The starting design is a 121-residue nanobody against the large ribosomal subunit protein bL25 from the Parcubacteria group.

Target sequence: MLQLEVKPRDAEESNDALRGEGLMPAVFYGPKEKTTPIAVDARRFTHTWKEAGETTVITLTGVGEEKDTLIHDVQFHPVTGLPLHADFYVLEKGKKITINVPLSFIGAAPAEKEGHIIVKALHEIEIEVAPAQLPHDLPVDIAQLVNVGDHITAGNVKIPSSATLITDPEDIVVSVVEFKEEKVEAPAPVAGVAAEGAPAAAGAEAPAEGGESAGGKGKEEKKVEKKSE

Starting design: EVQLVESGGRLVRTGGSLRLSCAASGDTFSIYVMGWFRQAPGKEREVVAEILLKRNVTWHADFVKGRFTISRDNAKNTVYLQMNSLKPEDTAVYYCAAMGPIPSSDGWNHWGQGTQVTVSS

This is the structural model for those sequences.
């Protein structure tokens, strides 16, 4: 349970003045909440945000009744990376939400050690869960991926017992595919019959645009010496 | 300011499906959350579903769970309510609502005019 002390602010206060005092402007809102501009210590927010991320409930204090919130948006300075503003969404008690939760792939797949490729098709799955039981991430152990064709589906991902999987349980989360050298059959798949695993779809083209910009010297002038004859 | 315009309401048979749309126009960058409400004749307005516009976080009321799905068009501030397995008790005027930066007592400070959904037996 993370707590963050905030204080109400006057909407007319300059954001730059607040930041000069070490405060970050923010706002909270929600279905039964008056939209309220607030200020929070910038360093405390940064530490709290690093611990909570976007999937942990933060309890705001200092604005009357405590408010359980989810960080809805954070704006960052493009150069320093420091947070400039945050939106907090106030959660109603007992209200389950549907949210994408990131997957954390753990372990080492034996198939990778044998030179095969692990394809991570999903990096998050959608679940319905009460905010108090919202996990920060969901571990997916890839040590069971041994052979080409092995896979883990969304239905195989362990989720809290109180949560409901919304992502199609048959969706592939991670799978093993055979590493194939790119002999990309230039043989224009003459009849398409050489399409083993539909190779024409993805691997036929190198990203060529980045490498061709080197023609800046299209007109290299040759030093011509006058020939004497 | 923000204006919300609902569309898609009509008469459908029990068991049928319908998709409502809510188009937001005006200063749409200032809205944070959108939702669907409904009000049947003689009843109080009730929330049906909500979606946070800056993240894919949604909520659906228990009485529509499994049947209705709120979603959005990522390219526009347009929100949809896909209604499946419709029942006569779903008959109501459906309203789109939004939360924005203007203070209000309950957060929902923008409302559409409503679109009628009628489910016949």
């Amino acid at each position: 349970m993370l707590q963050l002390e905030v204080k109400p602010r006057d909407a007319e206060e300059s954001n730059d003045a607040l930041r000069g005092e070490g405060l970050m402007p923010a706002v909270f809102y929600g279905p039964k909440e008056k939209t309220t501009p607030i200020a929070v210590d910038a360093r405390r927010f940064t530490h709290t945000w690093k611990e909570a991320g976007e999937t942990t409930v933060i309890t705001l204090t200092g604005v009357g009744e405590e408010k359980d919130t989810l960080i809805h948006d954070v704006q960052f300075h493009p150069v320093t990376g420091l947070p400039l503003h945050a939106d907090f969404y106030v959660l109603e008690k007992g209200k389950k939400i549907t949210i994408n939760v990131p997957l954390s792939f753990i372990g080492a797949a034996p198939a990778e050690k044998e030179g095969h490729i692990i394809v991570k098709a999903l990096h998050e799955i959608e679940i319905e869960v009460a905010p108090a039981q919202l996990p920060h991430d969901l571990p997916v152990d890839i040590a069971q991926l041994v052979n080409v064709g092995d896979h883990i589906t969304a239905g195989n991902v362990k989720i809290p017992s109180s949560a409901t999987l919304i992502t199609d349980p048959e969706d592939i989360v991670v799978s093993v595919v055979e590493f194939k050298e790119e002999k990309v059959e230039a043989p224009a798949p003459v009849a398409g019959v050489a399409a083993e695993g539909a190779p024409a779809a993805a691997g036929a083209e190198a990203p060529a645009e980045g490498g061709e910009s080197a023609g800046g010297k299209g007109k290299e002038e040759k030093k011509v010496e006058k020939k004497s004859e | 300011e923000v204006q919300l315009v609902e569309s898609g309401g009509r008469l459908v048979r029990t068991g049928g499906s319908l998709r409502l749309s809510c188009a937001a126009s005006g200063d749409t960058f200032s809205i944070y959350v959108m939702g669907w409400f409904r009000q049947a004749p003689g009843k109080e307005r009730e929330v049906v579903a909500e979606i946070l516009l800056k993240r894919n976080v949604t909520w659906h009321a228990d009485f529509v769970k499994g049947r209705f799905t709120i979603s959005r068009d990522n390219a526009k501030n347009t929100v949809y309510l896909q209604m499946n397995s419709l029942k006569p008790e779903d008959t109501a005027v459906y309203y789109c609502a939004a939360m924005g930066p203007i203070p209000s007592s309950d957060g929902w400070n923008h409302w559409g005019q409503g679109t009628q959904v009628t489910v016949s037996s």

All structures and outcomes here are computed, not measured, and may not reflect real binding. Numbering is sequential along each chain rather than by an antibody scheme, and residues belong to the binder unless assigned to the target.

CDR2 makes most of the contacts. Glu50, Leu52, Lys54 and Arg55 gather around target His72, Asp73 and Tyr89, while Val57, Thr58 and Trp59 run alongside target Lys95 to Ile99. CDR1 rests on target Tyr29, and CDR3 reaches target Gly30, Pro31 and Thr35. Each candidate is built on the template, the best design so far.

## Candidate 1

In K54Q+P101T+D106L, the main contact at stake is Lys54, which lies against target His72 and forms salt bridges with target Asp73 and Asp87. Pro101 and Asp106 only graze the surface. Checked in silico, this looks like a major downgrade. No reliable pose emerges; losing a positive charge beside two aspartates may contribute.

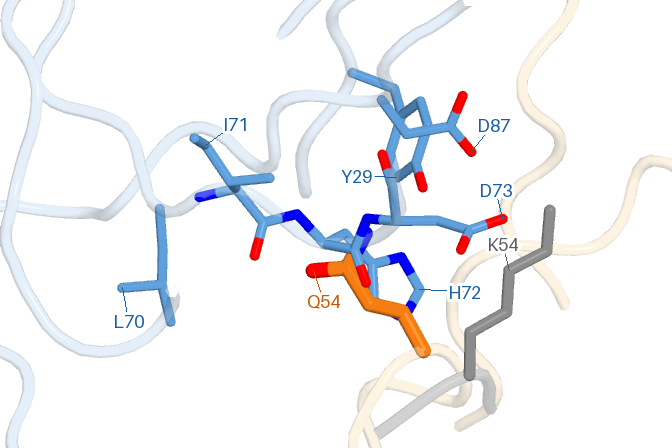
K54Q overlaid on the template's pose near target His72, Asp73 and Asp87, with the old side chain gray, the new one orange and target residues blue. Each close-up shows one of several predicted models, with close polar atoms joined by dashes; the text counts only contacts that most of the models share.

## Candidate 2

E50Y+I102Q+S104W replaces Glu50, which hydrogen-bonds to target Tyr89 and pairs with target Lys95, and two CDR3 residues with little or no contact. Our model suggests that these mutations severely hinder recognition of the target. The binder cannot be placed confidently, possibly because tyrosine is too bulky at position 50.

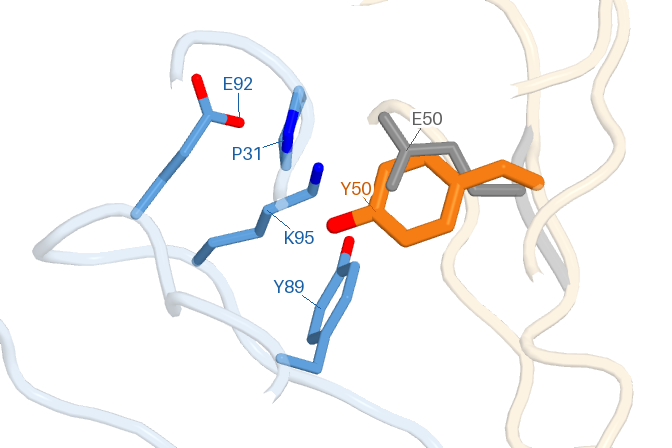
E50Y overlaid on the template's pose, with target Pro31, Tyr89 and Lys95.

## Candidate 3

T58L+M99Q+S104D changes Thr58, whose backbone pairs with target Thr98, Met99, which rests on target Gly30 and Pro31, and the peripheral Ser104. In the prediction, this variant seems to bind less strongly than the template. Leu58 keeps the pairing and adds packing, Gln99 hydrogen-bonds to the backbone of target Gly30, and Asp104 has no steady partner. Giving up methionine's nonpolar contact may cost more than these additions return.

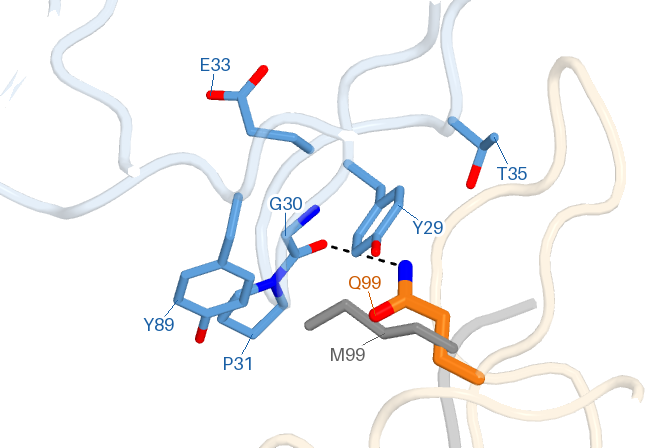
M99Q beside target Tyr29, Gly30 and Pro31.

## Candidate 4

E50D+V57I+S104R+W108Y shortens Glu50, the partner of target Tyr89 and Lys95, and enlarges Val57, which sits against target Ile97 and Ile99. Ser104 and Trp108 make only glancing contact. On this prediction, the mutations would make binding much weaker. No dependable pose is available to show why, though Arg104 might be repelled by target Lys34.

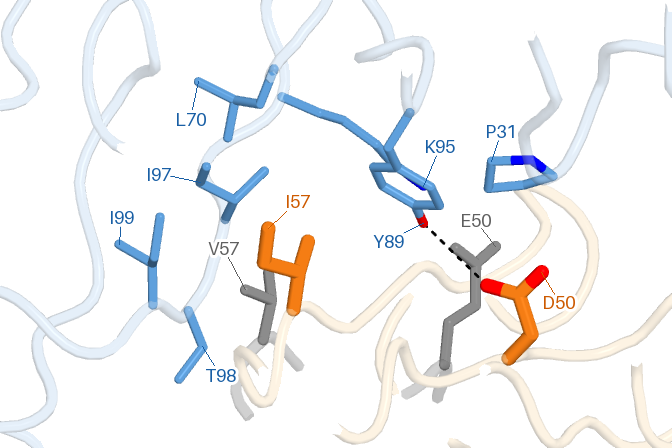
V57I and E50D with target Tyr89, Lys95, Ile97 and Ile99.

## Candidate 5

E50D+R55S+S105A+D106W again shortens Glu50 and replaces Arg55, which hydrogen-bonds to the backbone of target Glu54 and Ile71. Ser105 and Asp106 skim the loop around target Glu33. Once these mutations are introduced, the modelled interaction weakens sharply. The pose is uncertain, but serine is probably too short to make arginine's bonds.

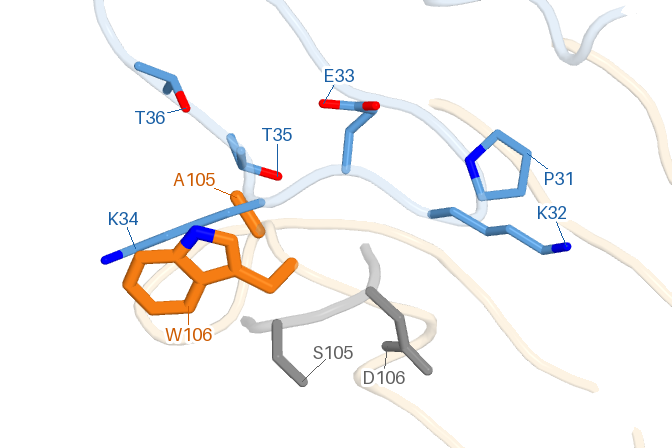
D106W and S105A overlaid on the template's pose, along target Pro31 to Thr36.

## Candidate 6

Y32L+R55G+N56E+G107K alters Tyr32, which leans on target Tyr29, and Arg55, which lies against target Glu54 and His72. Asn56 and Gly107 are marginal contacts. With the template as the baseline, the set greatly lowers predicted affinity. No clear pose results, and the missing arginine side chain is one plausible cause.

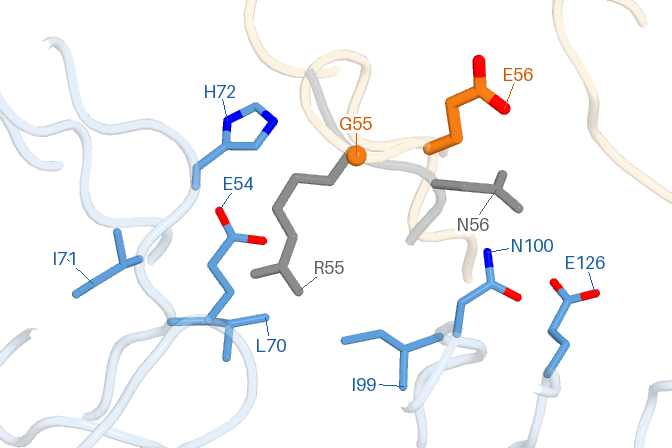
R55G and N56E overlaid on the template's pose, near target Glu54, Ile71, His72 and Glu126.

## Candidate 7

E50Y+D106W+W108V exchanges Glu50, bonded to target Tyr89 and Lys95, and two residues that brush target Pro31, Asp106 and Trp108. An in silico check points to a much poorer binder. The new contacts are unresolved, although two new aromatic side chains could crowd the loop around target Pro31.

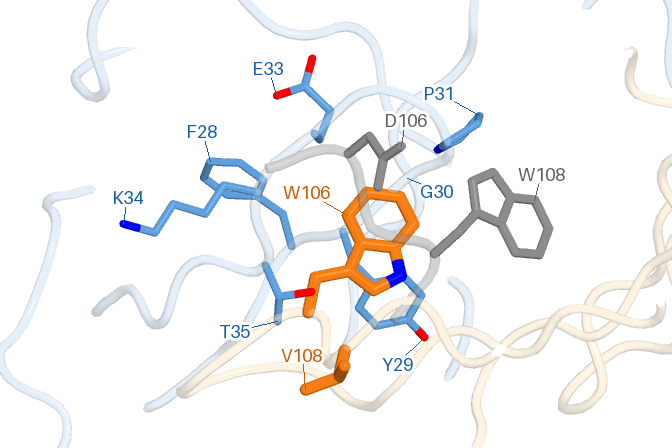
D106W and W108V overlaid on the template's pose, beside target Gly30, Pro31 and Glu33.

## Candidate 8

Y32F+E50Y+L52V+T58V touches four contacts: Tyr32 with target Tyr29, Glu50 with target Tyr89 and Lys95, Leu52 with target His72 and Tyr89, and Thr58 with target Thr98. Our model suggests that recognition suffers badly. It offers no trustworthy pose; Tyr50, the largest chemical change, is a suspect but is not tested alone.

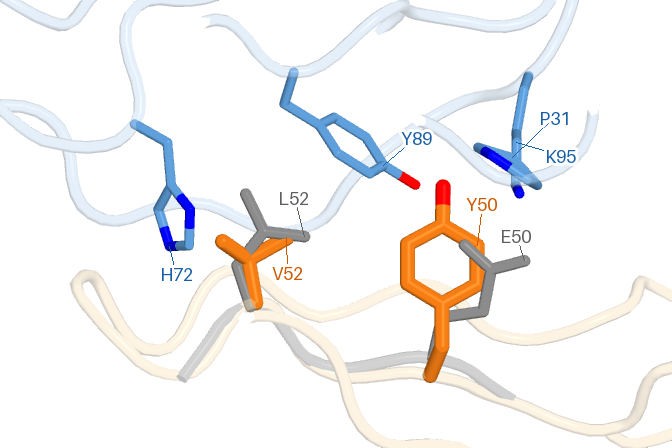
E50Y and L52V overlaid on the template's pose, with target His72, Tyr89 and Lys95.

## Candidate 9

E50D+L52I+T58I+G100R changes Glu50 and Leu52 at target Tyr89, Thr58 at target Thr98, and Gly100, whose backbone hydrogen-bonds to target Thr35. As modelled, the variant seems to bind far less strongly than the template. Its placement is unreliable. Branching near the backbone at position 52, or bulk in place of glycine, might disturb the fit.

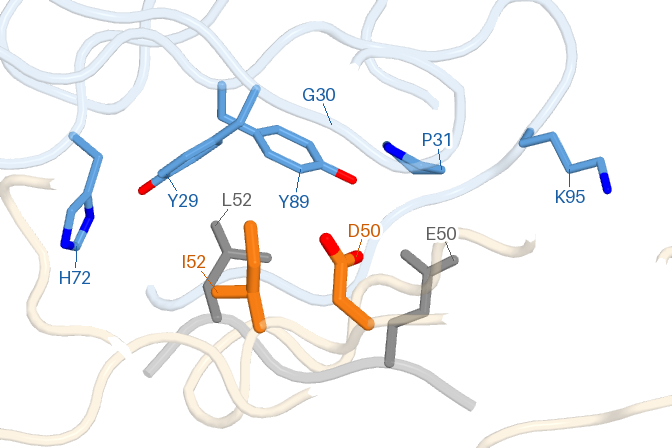
L52I and E50D near target Pro31, His72 and Tyr89.

## Candidate 10

E50M+K54N+T58Y+S105G neutralizes Glu50 and Lys54, which pair with target Lys95 and with target Asp73 and Asp87, respectively. It also changes the backbone-paired Thr58 and the peripheral Ser105. On this prediction, binding would be far weaker. No convincing pose appears, perhaps because several CDR2 contacts are disturbed together.

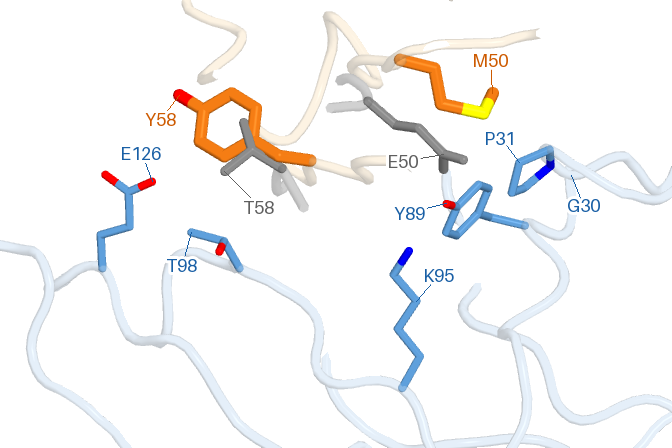
E50M and T58Y with target Tyr89, Lys95 and Thr98.

## Candidate 11

E50Y+L52T+V57T replaces Glu50 and Leu52, both touching target Tyr89, and Val57, which meets target Ile97 and Ile99. With these mutations in place, the computed interaction weakens greatly. The pose is unresolved; besides any crowding from Tyr50, small polar threonines probably suit these aromatic and aliphatic surfaces poorly. The starting design is still the template.

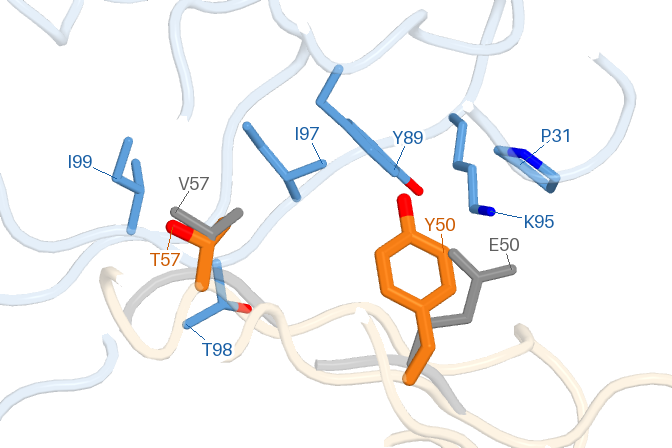
E50Y and V57T overlaid on the template's pose, near target Tyr89, Ile97 and Ile99.

## Candidate 12

V57I+T58I+M99R+S104D changes Val57 and Thr58 along target Ile97 to Ile99, Met99 on target Gly30 and Pro31, and Ser104, which grazes target Glu33 and Lys34. Relative to the template, the set raises predicted affinity substantially, and all four mutations carry forward.

Ile57 keeps valine's partners, while Ile58 retains the backbone pairing and adds packing against target Thr98. Arg99 lies on target Tyr29 and hydrogen-bonds to the backbone of target Gly30, and Asp104 meets target Ala11. The pose shifts: Glu50 and Trp59 reach target Pro31, and the salt bridges to target Lys95 and Asp73 are lost. Isoleucine's preference for strands and arginine's reach may both help, but neither is isolated.

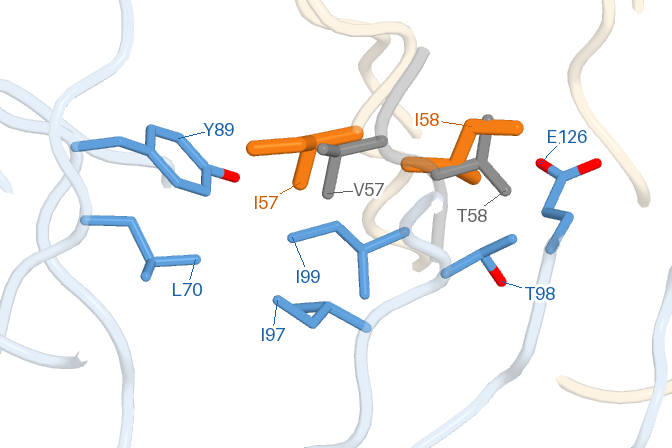
V57I and T58I against target Ile97, Thr98 and Ile99.

## Candidate 13

Y32N+E50I+L52Q+W59H alters Tyr32, now hydrogen-bonded to target Asp73 and Gln75, along with Glu50 and Leu52 on target Tyr89. Trp59 covers target Pro31 and Lys95 and bonds to target Glu92. Checked in silico, this looks like a steep downgrade. There is no reliable pose, but more polar residues at 52 and 59 may sacrifice useful packing.

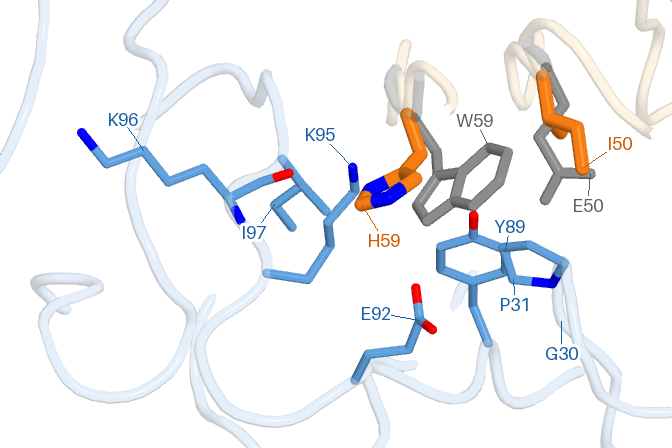
W59H and E50I overlaid on the template's pose, with target Pro31, Tyr89, Glu92 and Lys95.

## Candidate 14

Y32S+E50M+R99K+P103V replaces three hydrogen-bonding residues: Tyr32 at target Asp73 and Gln75, Glu50 at target Tyr89, and Arg99 at target Gly30. Pro103 only brushes target Thr35. Our model suggests that the set hinders recognition.

Ser32 and Val103 make little contact, and Met50 keeps only target Pro31. Lys99 bonds to target Thr35 but leaves target Tyr29 and Gly30. The combined loss of polar bonds and packing probably explains the decline.

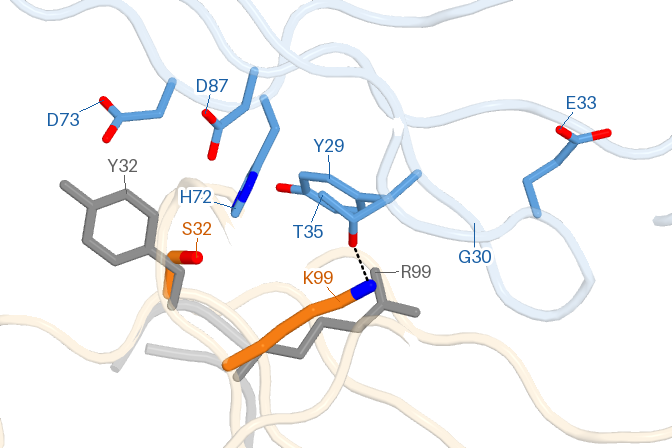
Y32S and R99K with target Tyr29, Gly30, Thr35 and Asp73.

## Candidate 15

V33I+G100Q+S105T+D106S enlarges Val33, which rests on target Tyr29. Gly100 now has no steady partner, while Ser105 and Asp106 skim target Thr35 and Lys34, respectively. In the model, this variant seems to bind more strongly than the template, and so replaces it.

Ile33 stays on target Tyr29, now joined by Pro101. The other new residues make little or no contact. Better coverage of that aromatic ring may help, though the contacts explain the gain only partly.

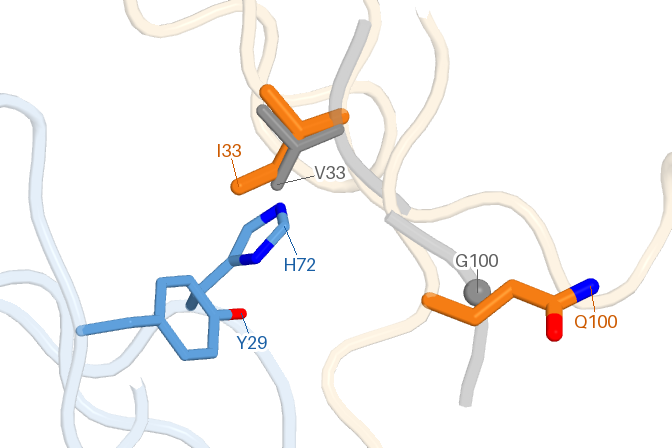
V33I and G100Q with target Tyr29 and His72.

## Candidate 16

Y32A+E50D+W59R trims Tyr32, which touches target His72, Asp73, Gln75 and Asp87, and Glu50, which touches target Pro31 and Tyr89. It also replaces Trp59 at target Pro31, Glu92 and Lys95. On this prediction, binding would be stronger, and the candidate becomes the template.

Arg59 forms a salt bridge with target Glu92 and lies along target Pro31, Lys95 and Ile97. Ala32 meets target Tyr29, Asp50 keeps only target Pro31, and Ile33 spreads onto target Gly30 and Pro31. Lys54 leaves target His72 but regains its bridge to target Asp73. The new charge pairs and closer CDR1 packing may outweigh the lost hydrogen bonds. E50D also appears in three rejected candidates, so its accompanying mutations seem to matter.

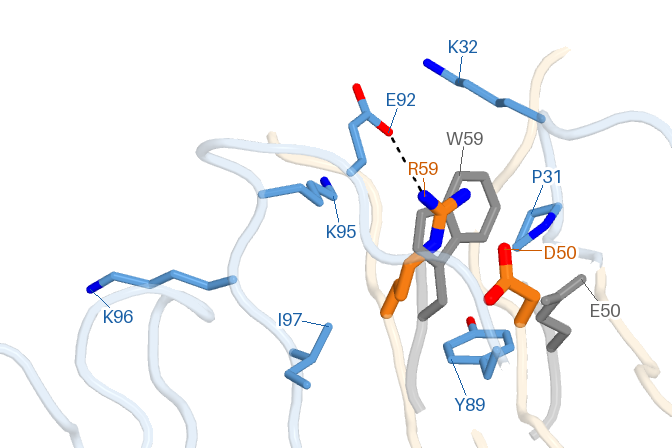
W59R and E50D with target Pro31, Tyr89, Glu92 and Lys95.

## Candidate 17

K54Y+R55Q+I58F+D104Q replaces Lys54 and Arg55, which form salt bridges with target Asp73 and Glu54, respectively. It also changes Ile58 and Asp104, backbone partners of target Thr98 and Thr35. Against the template, the set lowers predicted affinity sharply and is dropped. The pose is uncertain, but removing two positive charges from an acidic patch is a likely contributor.

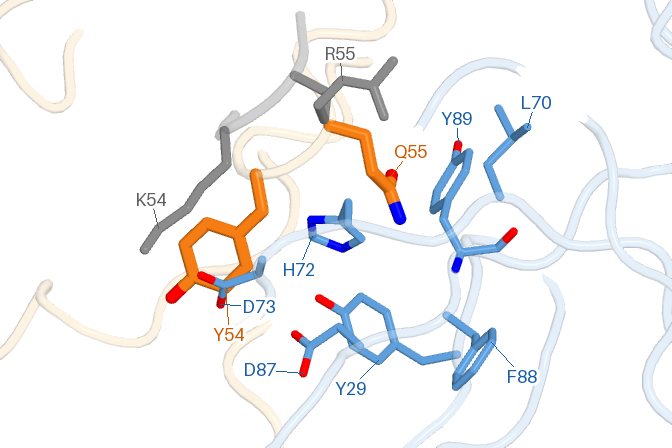
R55Q and K54Y overlaid on the template's pose, near target His72, Asp73 and Asp87.

## Final design

The best design is candidate 16, which accumulates Y32A+V33I+E50D+V57I+T58I+W59R+M99R+G100Q+S104D+S105T+D106S. It is predicted to bind far better than the start, with a confidently modelled interface.

Final sequence: EVQLVESGGRLVRTGGSLRLSCAASGDTFSIAIMGWFRQAPGKEREVVADILLKRNIIRHADFVKGRFTISRDNAKNTVYLQMNSLKPEDTAVYYCAARQPIPDTSGWNHWGQGTQVTVSS

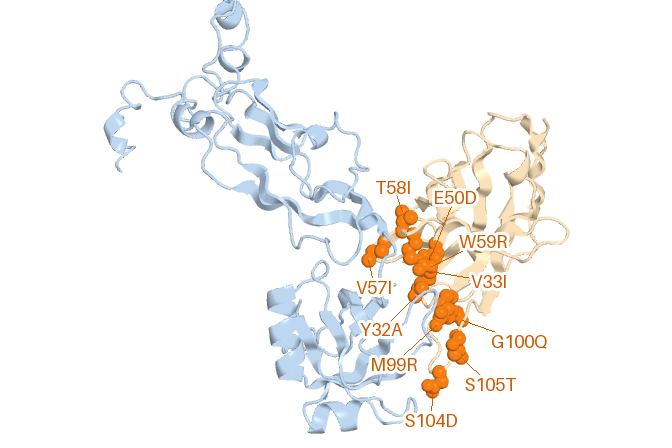
The whole final complex, with the target pale blue, the binder pale orange and side chains that differ from the start as orange spheres.

The predictions favor a CDR2 that combines positive charge with aliphatic packing. Lys54, Arg55 and Arg59 pair with target Asp73, Glu54 and Glu92, respectively, and Arg55 also bonds to the target backbone. Leu52 covers target His72 and Tyr89, while Ile57 and Ile58 follow the target strand from Ile97 to Ile99, held by backbone pairing.

Around target Tyr29 to Pro31, they favor compact nonpolar residues, namely Ala32, Ile33 and Pro101. Position 99 appears to suit a long hydrogen-bond donor, with arginine reaching target Gly30, Glu33 and Thr35. Binder positions 104 and 105 hold target Thr35 through their backbones.

Since every candidate carries several mutations, advice on any one position is an inference. The predictions favor keeping an acidic residue at 50, where tyrosine, methionine and isoleucine appear only in rejected candidates. They also argue against replacing Leu52, placing an aromatic ring at 58, or removing the positive charges at 54 and 55.